# An antibody Fv against the spore protein Tlp

The starting design was a 234-residue antibody Fv modelled against the helices of Tlp, a small, acid-soluble spore protein from Bacillota.

Target: MSSQKYSQPKPDDRSDNVEKLQDMVQNTIENIEESHETLQFASAEEREQIQSKNRRREESIQSMRNEIRDEAAARENGYQ

Starting design: VH: QVQLQQSGPRLVRPSQTLSLTCAISGDSISTSLRWWSWIRQSPSRGLEWLGRTIYSSFQLNDYAVSVKSRITVNPDTSRNQFTLQLNSVTPEDTALYYCARGGRGKSFSALDYWGQGTLVTVSS VL: QSALTQPASVSGSPGQSITISCTGTSSDIGNLNYVTWYQQHPDKAPKVLLYYVNNRASGVSSRFSGSKSGNTASLTISGLQAEDQADYHCSSYTGGLEIVFGGGTKLTVL

The two are predicted to dock like this:
Amino acid sequence: MSSQKYSQPKPDDRSDNVEKLQDMVQNTIENIEESHETLQFASAEEREQIQSKNRRREESIQSMRNEIRDEAAARENGYQ
Amino acid sequence: QVQLQQSGPRLVRPSQTLSLTCAISGDSISTSLRWWSWIRQSPSRGLEWLGRTIYSSFQLNDYAVSVKSRITVNPDTSRNQFTLQLNSVTPEDTALYYCARGGRGKSFSALDYWGQGTLVTVSS
Amino acid sequence: QSALTQPASVSGSPGQSITISCTGTSSDIGNLNYVTWYQQHPDKAPKVLLYYVNNRASGVSSRFSGSKSGNTASLTISGLQAEDQADYHCSSYTGGLEIVFGGGTKLTVL
């Protein structure tokens, strides 16, 4: 490994960016909506590729919302 | 043009389930990818957001902490509607109930179209 | 307890400017910009005036403007008119994935 400093994930204490996470959620929802237009003309293979990407987008949405929820709970308790 | 038409009972007995329906015209709950909310209004509490749903190939829900244990909001894509169920009601749940649509992007939490309102009384 | 505090009432004369405040905490008004203002006439559902602090909804007069400072958002109505007499509500989307409302303000136009 030539360097680990760029690849190491940090625990996300940047909870001050809750609005940015919410913006990312909304943008990802809009990307799913935009993909529906493409599905109208997609081949079976293209349809599966779009649907697979949308499943990953849905998972990302759920993960980001859980992060927002966890940050709100921590702030409510006054702990962090 | 978007319209939200509410239906449901005006009188509910304590301990029963309050059920309301919001029918959507001029938009599609299954494809518009917007949040759909229930709100209530009373003289003592003012406006009170209860919960919301969004549907695509998956469903997400958010509920106010004050009602989270008793509330369910569901889309009905075949009828282009969404519903409220509030379990175990008490007289404190007496209010004017509204359904509403959320905007997109920065307005996702702004409720841009509202139903006509349904006054629900919870009384023995 | 209400999450957002508004004055119970305000009044003004035609042509004046008035401001309605909406005070919350850092977790709703202070750190987030999902502030919405609604106008509600008697026996009607609320109508969006402003969203995201200062963005006017479609068809809303430029007499309505918004601002935010610290934990307080403000709605300003300039050139007050008789039809502005209504209830005004603020709301905020919070980091808890909830929408919260203020207690509402009755505006009387004298």

All structures and outcomes here were computed, and no affinity was measured. Numbering is sequential along each chain. Binder residues carry VH or VL, and unprefixed residues are the target's.

VH laid hydrophobic side chains against I29, I32 and I61, and formed salt bridges to D23 and R65. VL gathered around V18, E19 and Q22, and reached R65, I68 and R69 through CDR-L3.

## The VL loops and CDR-H2

Trial 1 changed VL Y to D at position 34 and VL L to R at position 97. The tyrosine had rested on E19 and Q22, the leucine on R65, I68 and R69. The modelled interaction became far weaker than the start's, and no reliable pose emerged. Each mutation put a charge near a like charge, so either could have caused repulsion.

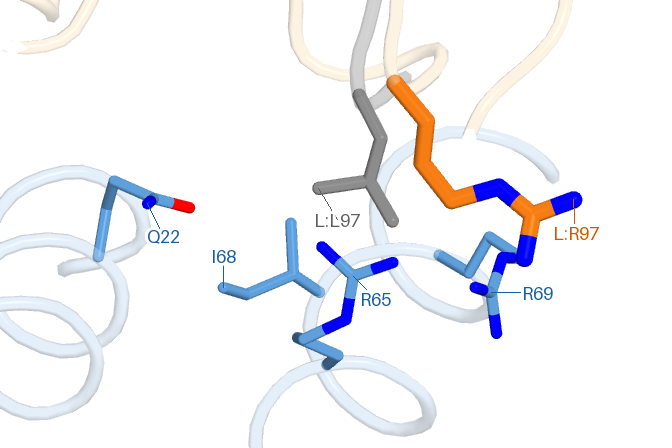
VL L to R at position 97, overlaid on the earlier pose, with the old side chain gray, the new orange, and target Q22, R65, I68 and R69 blue. These views use one predicted model apiece and draw its polar contacts as dashes; the text goes by what most predictions agree on, which may be fewer bonds.

Trial 2 paired VL Y to F at position 93, which had hydrogen-bonded to Q22, with VL G to N at position 95, which had grazed I68, R69 and A72. Predicted binding held level, and the start remained the running best. The phenylalanine still lay against Q22 and the asparagine met A72, suggesting that the hydroxyl was dispensable in this pairing.

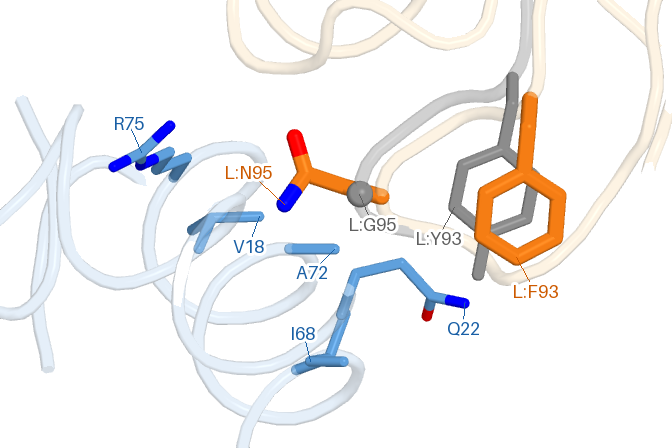
VL Y to F at position 93 and G to N at position 95, with Q22, I68 and A72.

Trial 3 made VH N to Y at position 61, at the edge of R65, and VL N to K at position 33, a hydrogen-bond partner of E19. The pair was expected neither to help nor to hurt. The tyrosine's backbone bonded to R65 and the lysine formed a salt bridge with D23, perhaps offsetting the lost bonds to E19.

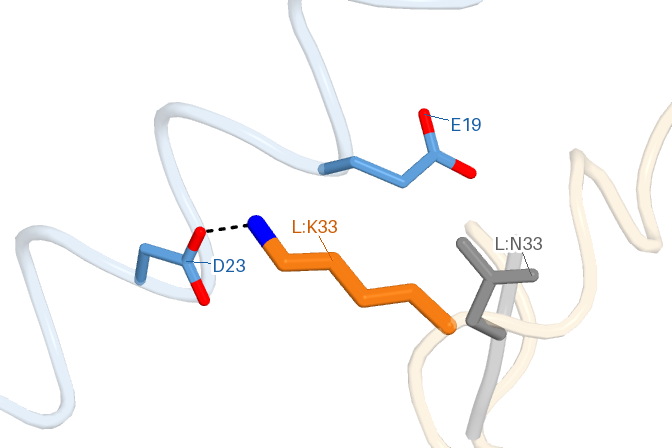
VL N to K at position 33, with E19 and D23.

Trial 4 combined VH I to L at position 54, against I29, with VL L to F at position 97, against R65, I68 and R69. The modelled interaction grew stronger, and both mutations entered the running best. Each position kept its partners. The ring may have covered I68 and the arginines' nonpolar stems more fully, though neither mutation was tested alone.

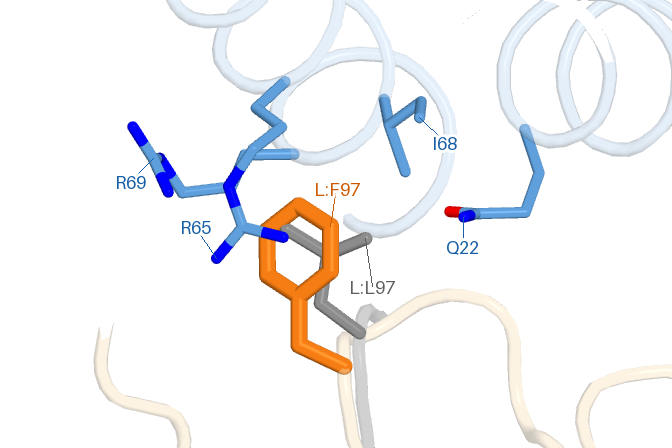
VL L to F at position 97, with R65, I68 and R69.

## The aromatic contacts and their neighbours

Trial 5 changed VH W to H at position 35 and VH F to E at position 108. The tryptophan had hydrogen-bonded to Q26, and the phenylalanine had covered Q22 and Q26. This was predicted to diminish binding greatly. The histidine found no stable partner, the glutamate only skimmed the glutamines, and the salt bridge from VH K106 to D23 disappeared. The large rings may have supported the surrounding contacts.

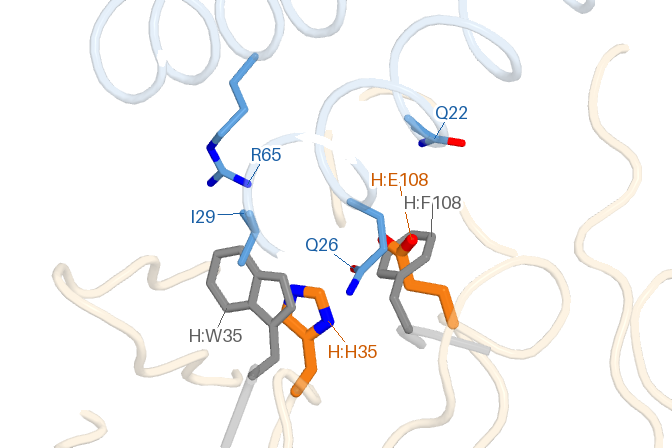
VH W to H at position 35 and F to E at position 108, with Q22, Q26 and I29.

Trial 6 introduced VL N to V at position 31, marginally touching E19 and R75, and VL F to Y at position 97, lying on R65, I68 and R69. Together they were expected to hurt. Valine rested on R75, while tyrosine bonded to the backbone of R65 and N66 but left I68. The new hydrogen bonds apparently did not repay the lost packing.

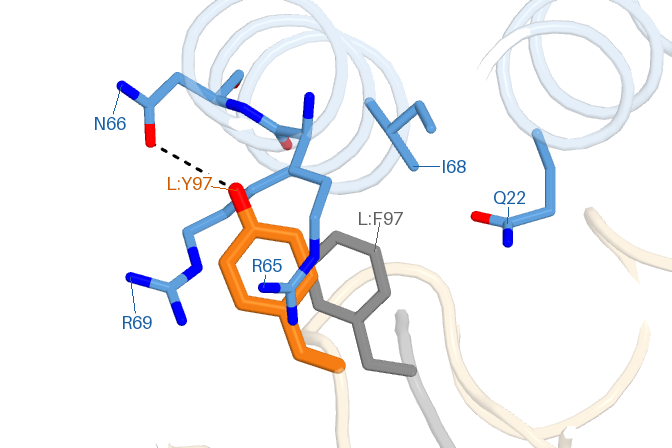
VL F to Y at position 97, with R65, N66, I68 and R69.

Trial 7 tested VH L to W at position 54, beside I29. The modelled interaction weakened. Tryptophan still touched I29, so the contacts did not explain the result, although excess bulk was a possibility.

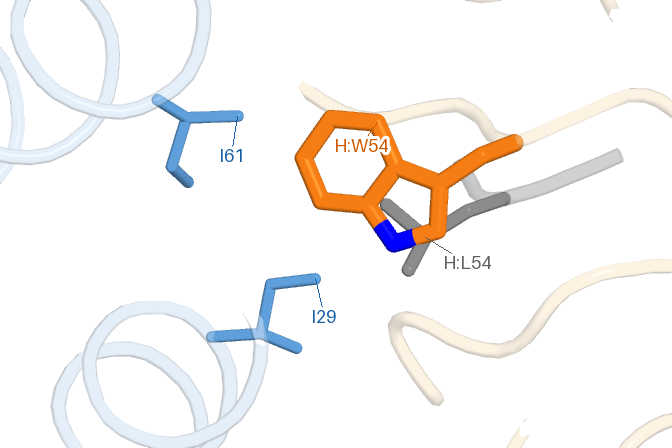
VH L to W at position 54, with I29 and I61.

Trial 8 made VH R to H at position 104 and VL Y to Q at position 34. The arginine had formed a salt bridge with E33. The tyrosine had lain against E19 and Q22, bonding to D23 and the E19 backbone. Predicted binding fell sharply, and the complex could not be placed with confidence. Losing the charge, the ring or both could have been responsible.

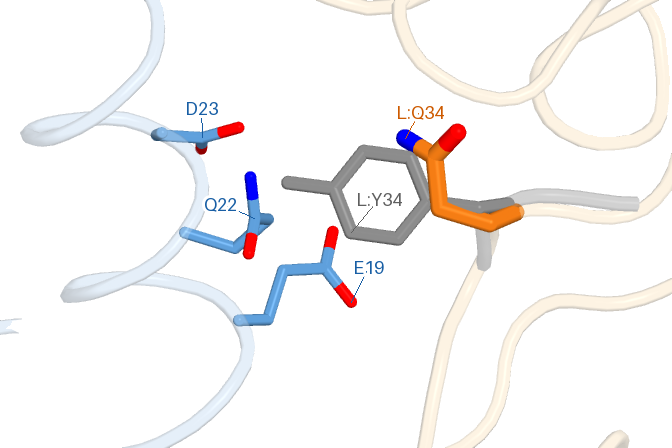
VL Y to Q at position 34, overlaid on the earlier pose, with E19, Q22 and D23.

Trial 9 tried VH W to Y at position 35, which had bonded to Q26, and VH F to S at position 108, which had covered Q22 and Q26. The pair was expected to hurt badly. Both replacements made only glancing contact, and CDR-H3 lost its links to E30 and D23. CDR-H2 gained packing on I32 and I61, seemingly too little to make up for the smaller side chains.

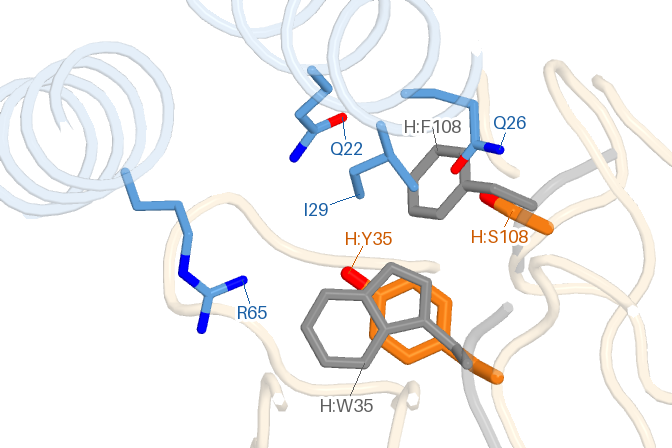
VH W to Y at position 35 and F to S at position 108, with Q22, Q26, I29 and R65.

Trial 10 isolated VL F to Y at position 97, over R65, I68 and R69. It was predicted to diminish binding. Tyrosine kept those partners and bonded to the R65 backbone, but contacts to E19 from VL N33, VL Y34 and VL Y52 were lost. Accommodating the hydroxyl may have disturbed how VL sat.

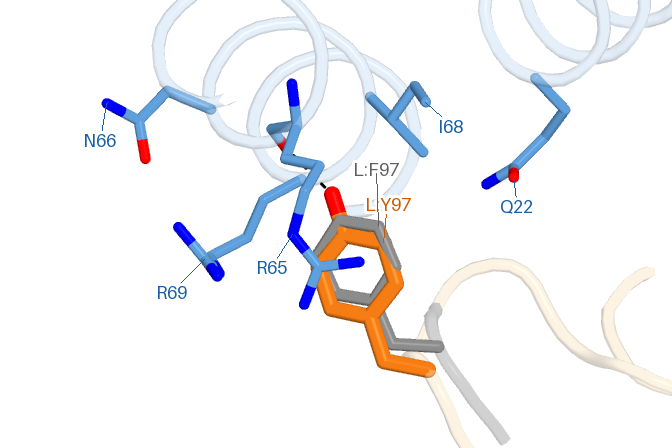
VL F to Y at position 97, with Q22, R65, I68 and R69.

Trial 11 joined VL L to Y at position 32, against V18 and E19, with VL G to V at position 96, just within reach of A72. The modelled interaction stayed about as strong. Tyrosine kept V18 and bonded to R75, valine remained peripheral, and VL N33 lost a bond to E19. The gains and losses may have cancelled.

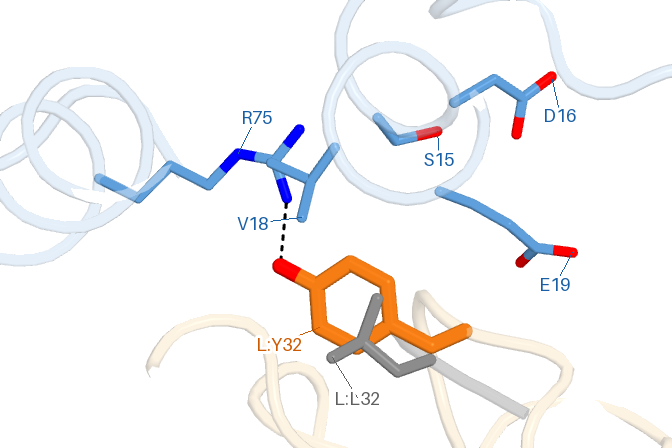
VL L to Y at position 32, with V18, E19 and R75.

Trial 12 changed VH R to Y at position 104, the salt-bridge partner of E33, and VL F to Q at position 97, on R65, I68 and R69. The result was a much weaker modelled interaction. Tyrosine only brushed E30, while glutamine kept R65 and bonded to R69 but gave up I68. Both CDR-H3 salt bridges vanished, plausibly adding to the cost of losing the ring.

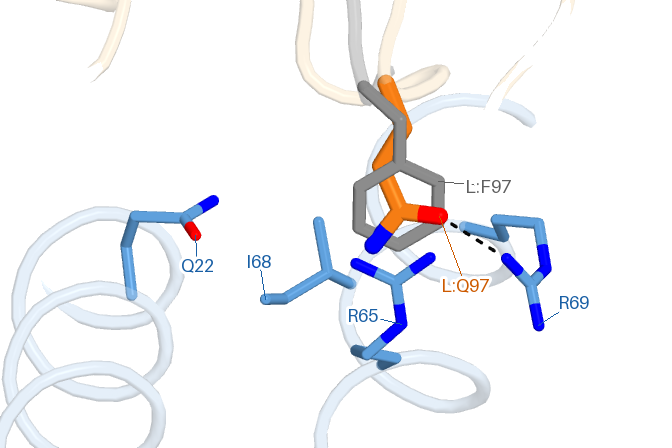
VL F to Q at position 97, with R65, I68 and R69.

Trial 13, still built on the design from trial 4, made VH F to Y at position 108, over Q22 and Q26. The mutation was predicted to boost binding and joined the running best. Tyrosine rested on Q26, the VL T94 backbone bonded to Q22, and VH F58 met I32. A more polar ring may have suited the glutamines, though no hydrogen bond from its hydroxyl was seen.

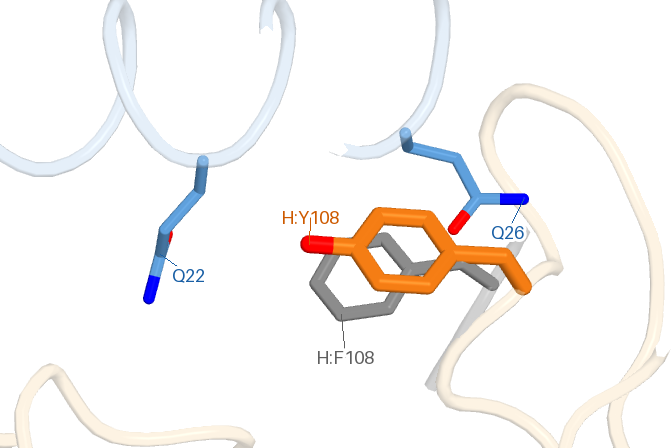
VH F to Y at position 108, with Q22 and Q26.

## The VL rim

Trial 14 tested VL N to K at position 55, which had no lasting contact with the target. Predicted binding was essentially unchanged. Lysine found no partner either, probably because it sat too far away.

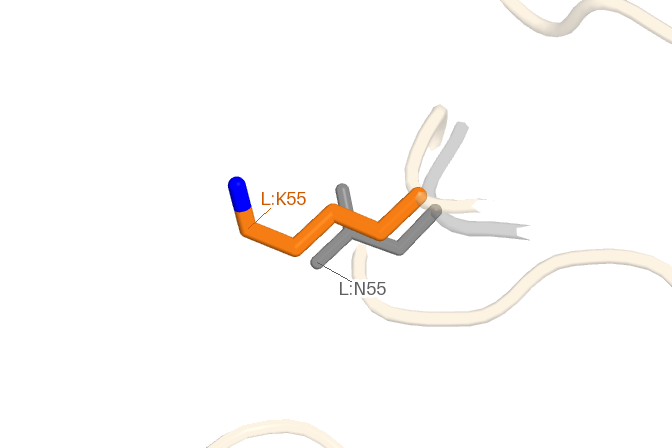
VL N to K at position 55, with no target residue near enough to draw.

Trial 15 made VL N to S at position 31, which by then lay against S15. The modelled interaction held steady, and the mutation was not kept. Serine bonded to R75 instead, apparently an even trade.

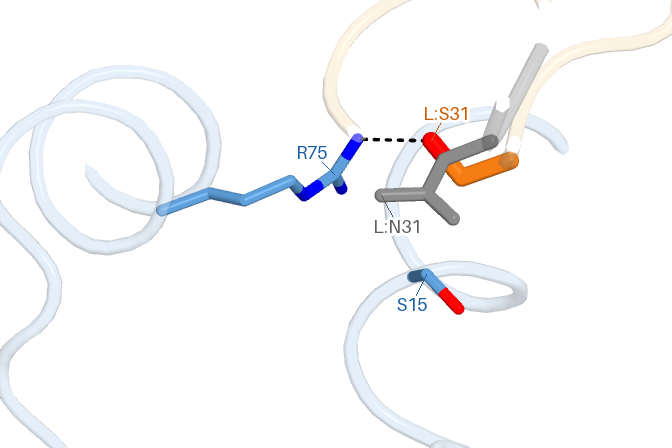
VL N to S at position 31, with S15 and R75.

## CDR-H3 and CDR-L3

Trial 16 combined VH K to G at position 106, salt-bridged to D23, with VH Y to G at position 108, resting on Q26. These were expected to hurt. The glycines made little or no contact, the pose moved, and VH W35 let go of Q26 and I29. Missing side chains and a more flexible loop were both plausible causes.

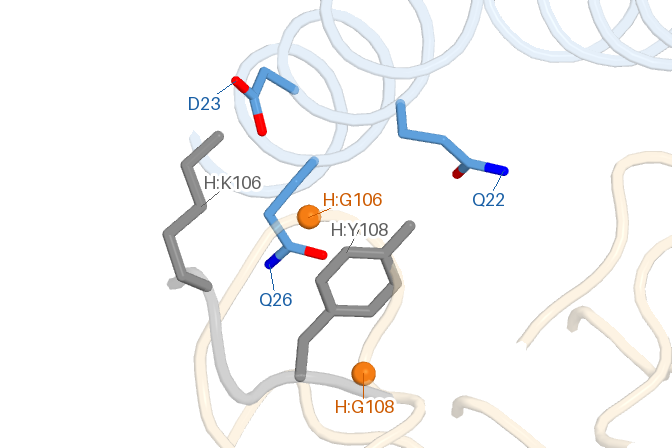
VH K to G at position 106 and Y to G at position 108, with Q22, D23 and Q26 and the old binder overlaid on the new pose.

Trial 17 changed VL F to W at position 97, against R65, I68 and R69. The modelled interaction grew far weaker. Tryptophan retained only R69, the binder shifted, and the salt bridge from VH R104 to E33 broke. The indole was probably too large for the site.

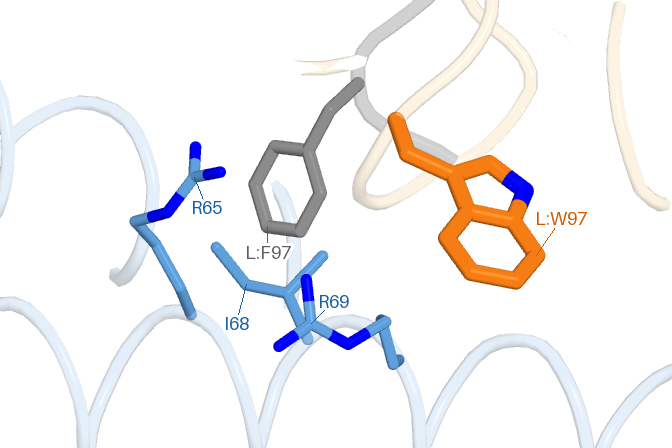
VL F to W at position 97, with R65, I68 and R69.

## The whole interface

The best design came from trial 13 and was predicted to bind far more strongly than the start, with a confidently modelled interface. It carried VH I to L at position 54, VH F to Y at position 108 and VL L to F at position 97.

Final design: VH: QVQLQQSGPRLVRPSQTLSLTCAISGDSISTSLRWWSWIRQSPSRGLEWLGRTLYSSFQLNDYAVSVKSRITVNPDTSRNQFTLQLNSVTPEDTALYYCARGGRGKSYSALDYWGQGTLVTVSS VL: QSALTQPASVSGSPGQSITISCTGTSSDIGNLNYVTWYQQHPDKAPKVLLYYVNNRASGVSSRFSGSKSGNTASLTISGLQAEDQADYHCSSYTGGFEIVFGGGTKLTVL

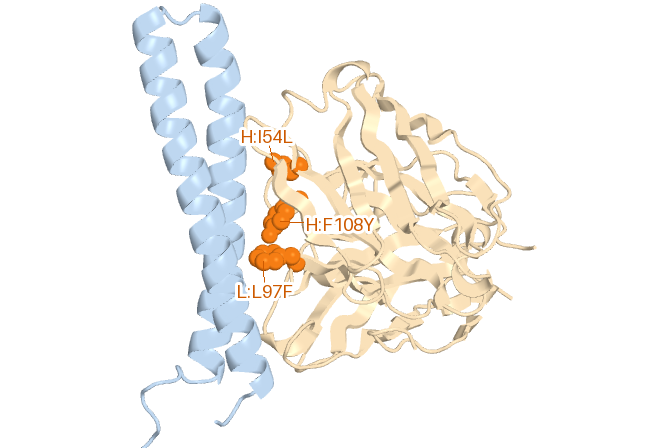
The final complex, with the target pale blue, the binder pale orange and the mutated side chains as orange spheres.

The predictions favored aromatic side chains of particular sizes. Phenylalanine at VL 97 suited R65, I68 and R69 better than tyrosine or tryptophan. Around Q26, they favored tyrosine at VH 108 alongside VH W35, and at I29, leucine over tryptophan at VH 54.

They also favored designs that kept the acidic residues engaged: VH R104 with E33, VH K106 with D23, and VL N33, VL Y34 and VL Y52 around E19. VL 31 and VL 55 tolerated polar swaps without gain. The changes to avoid were extra bulk at VL 97 or VH 54 and, on the evidence of paired mutations only, removing the positive charges of CDR-H3 or replacing the central rings with small or charged side chains.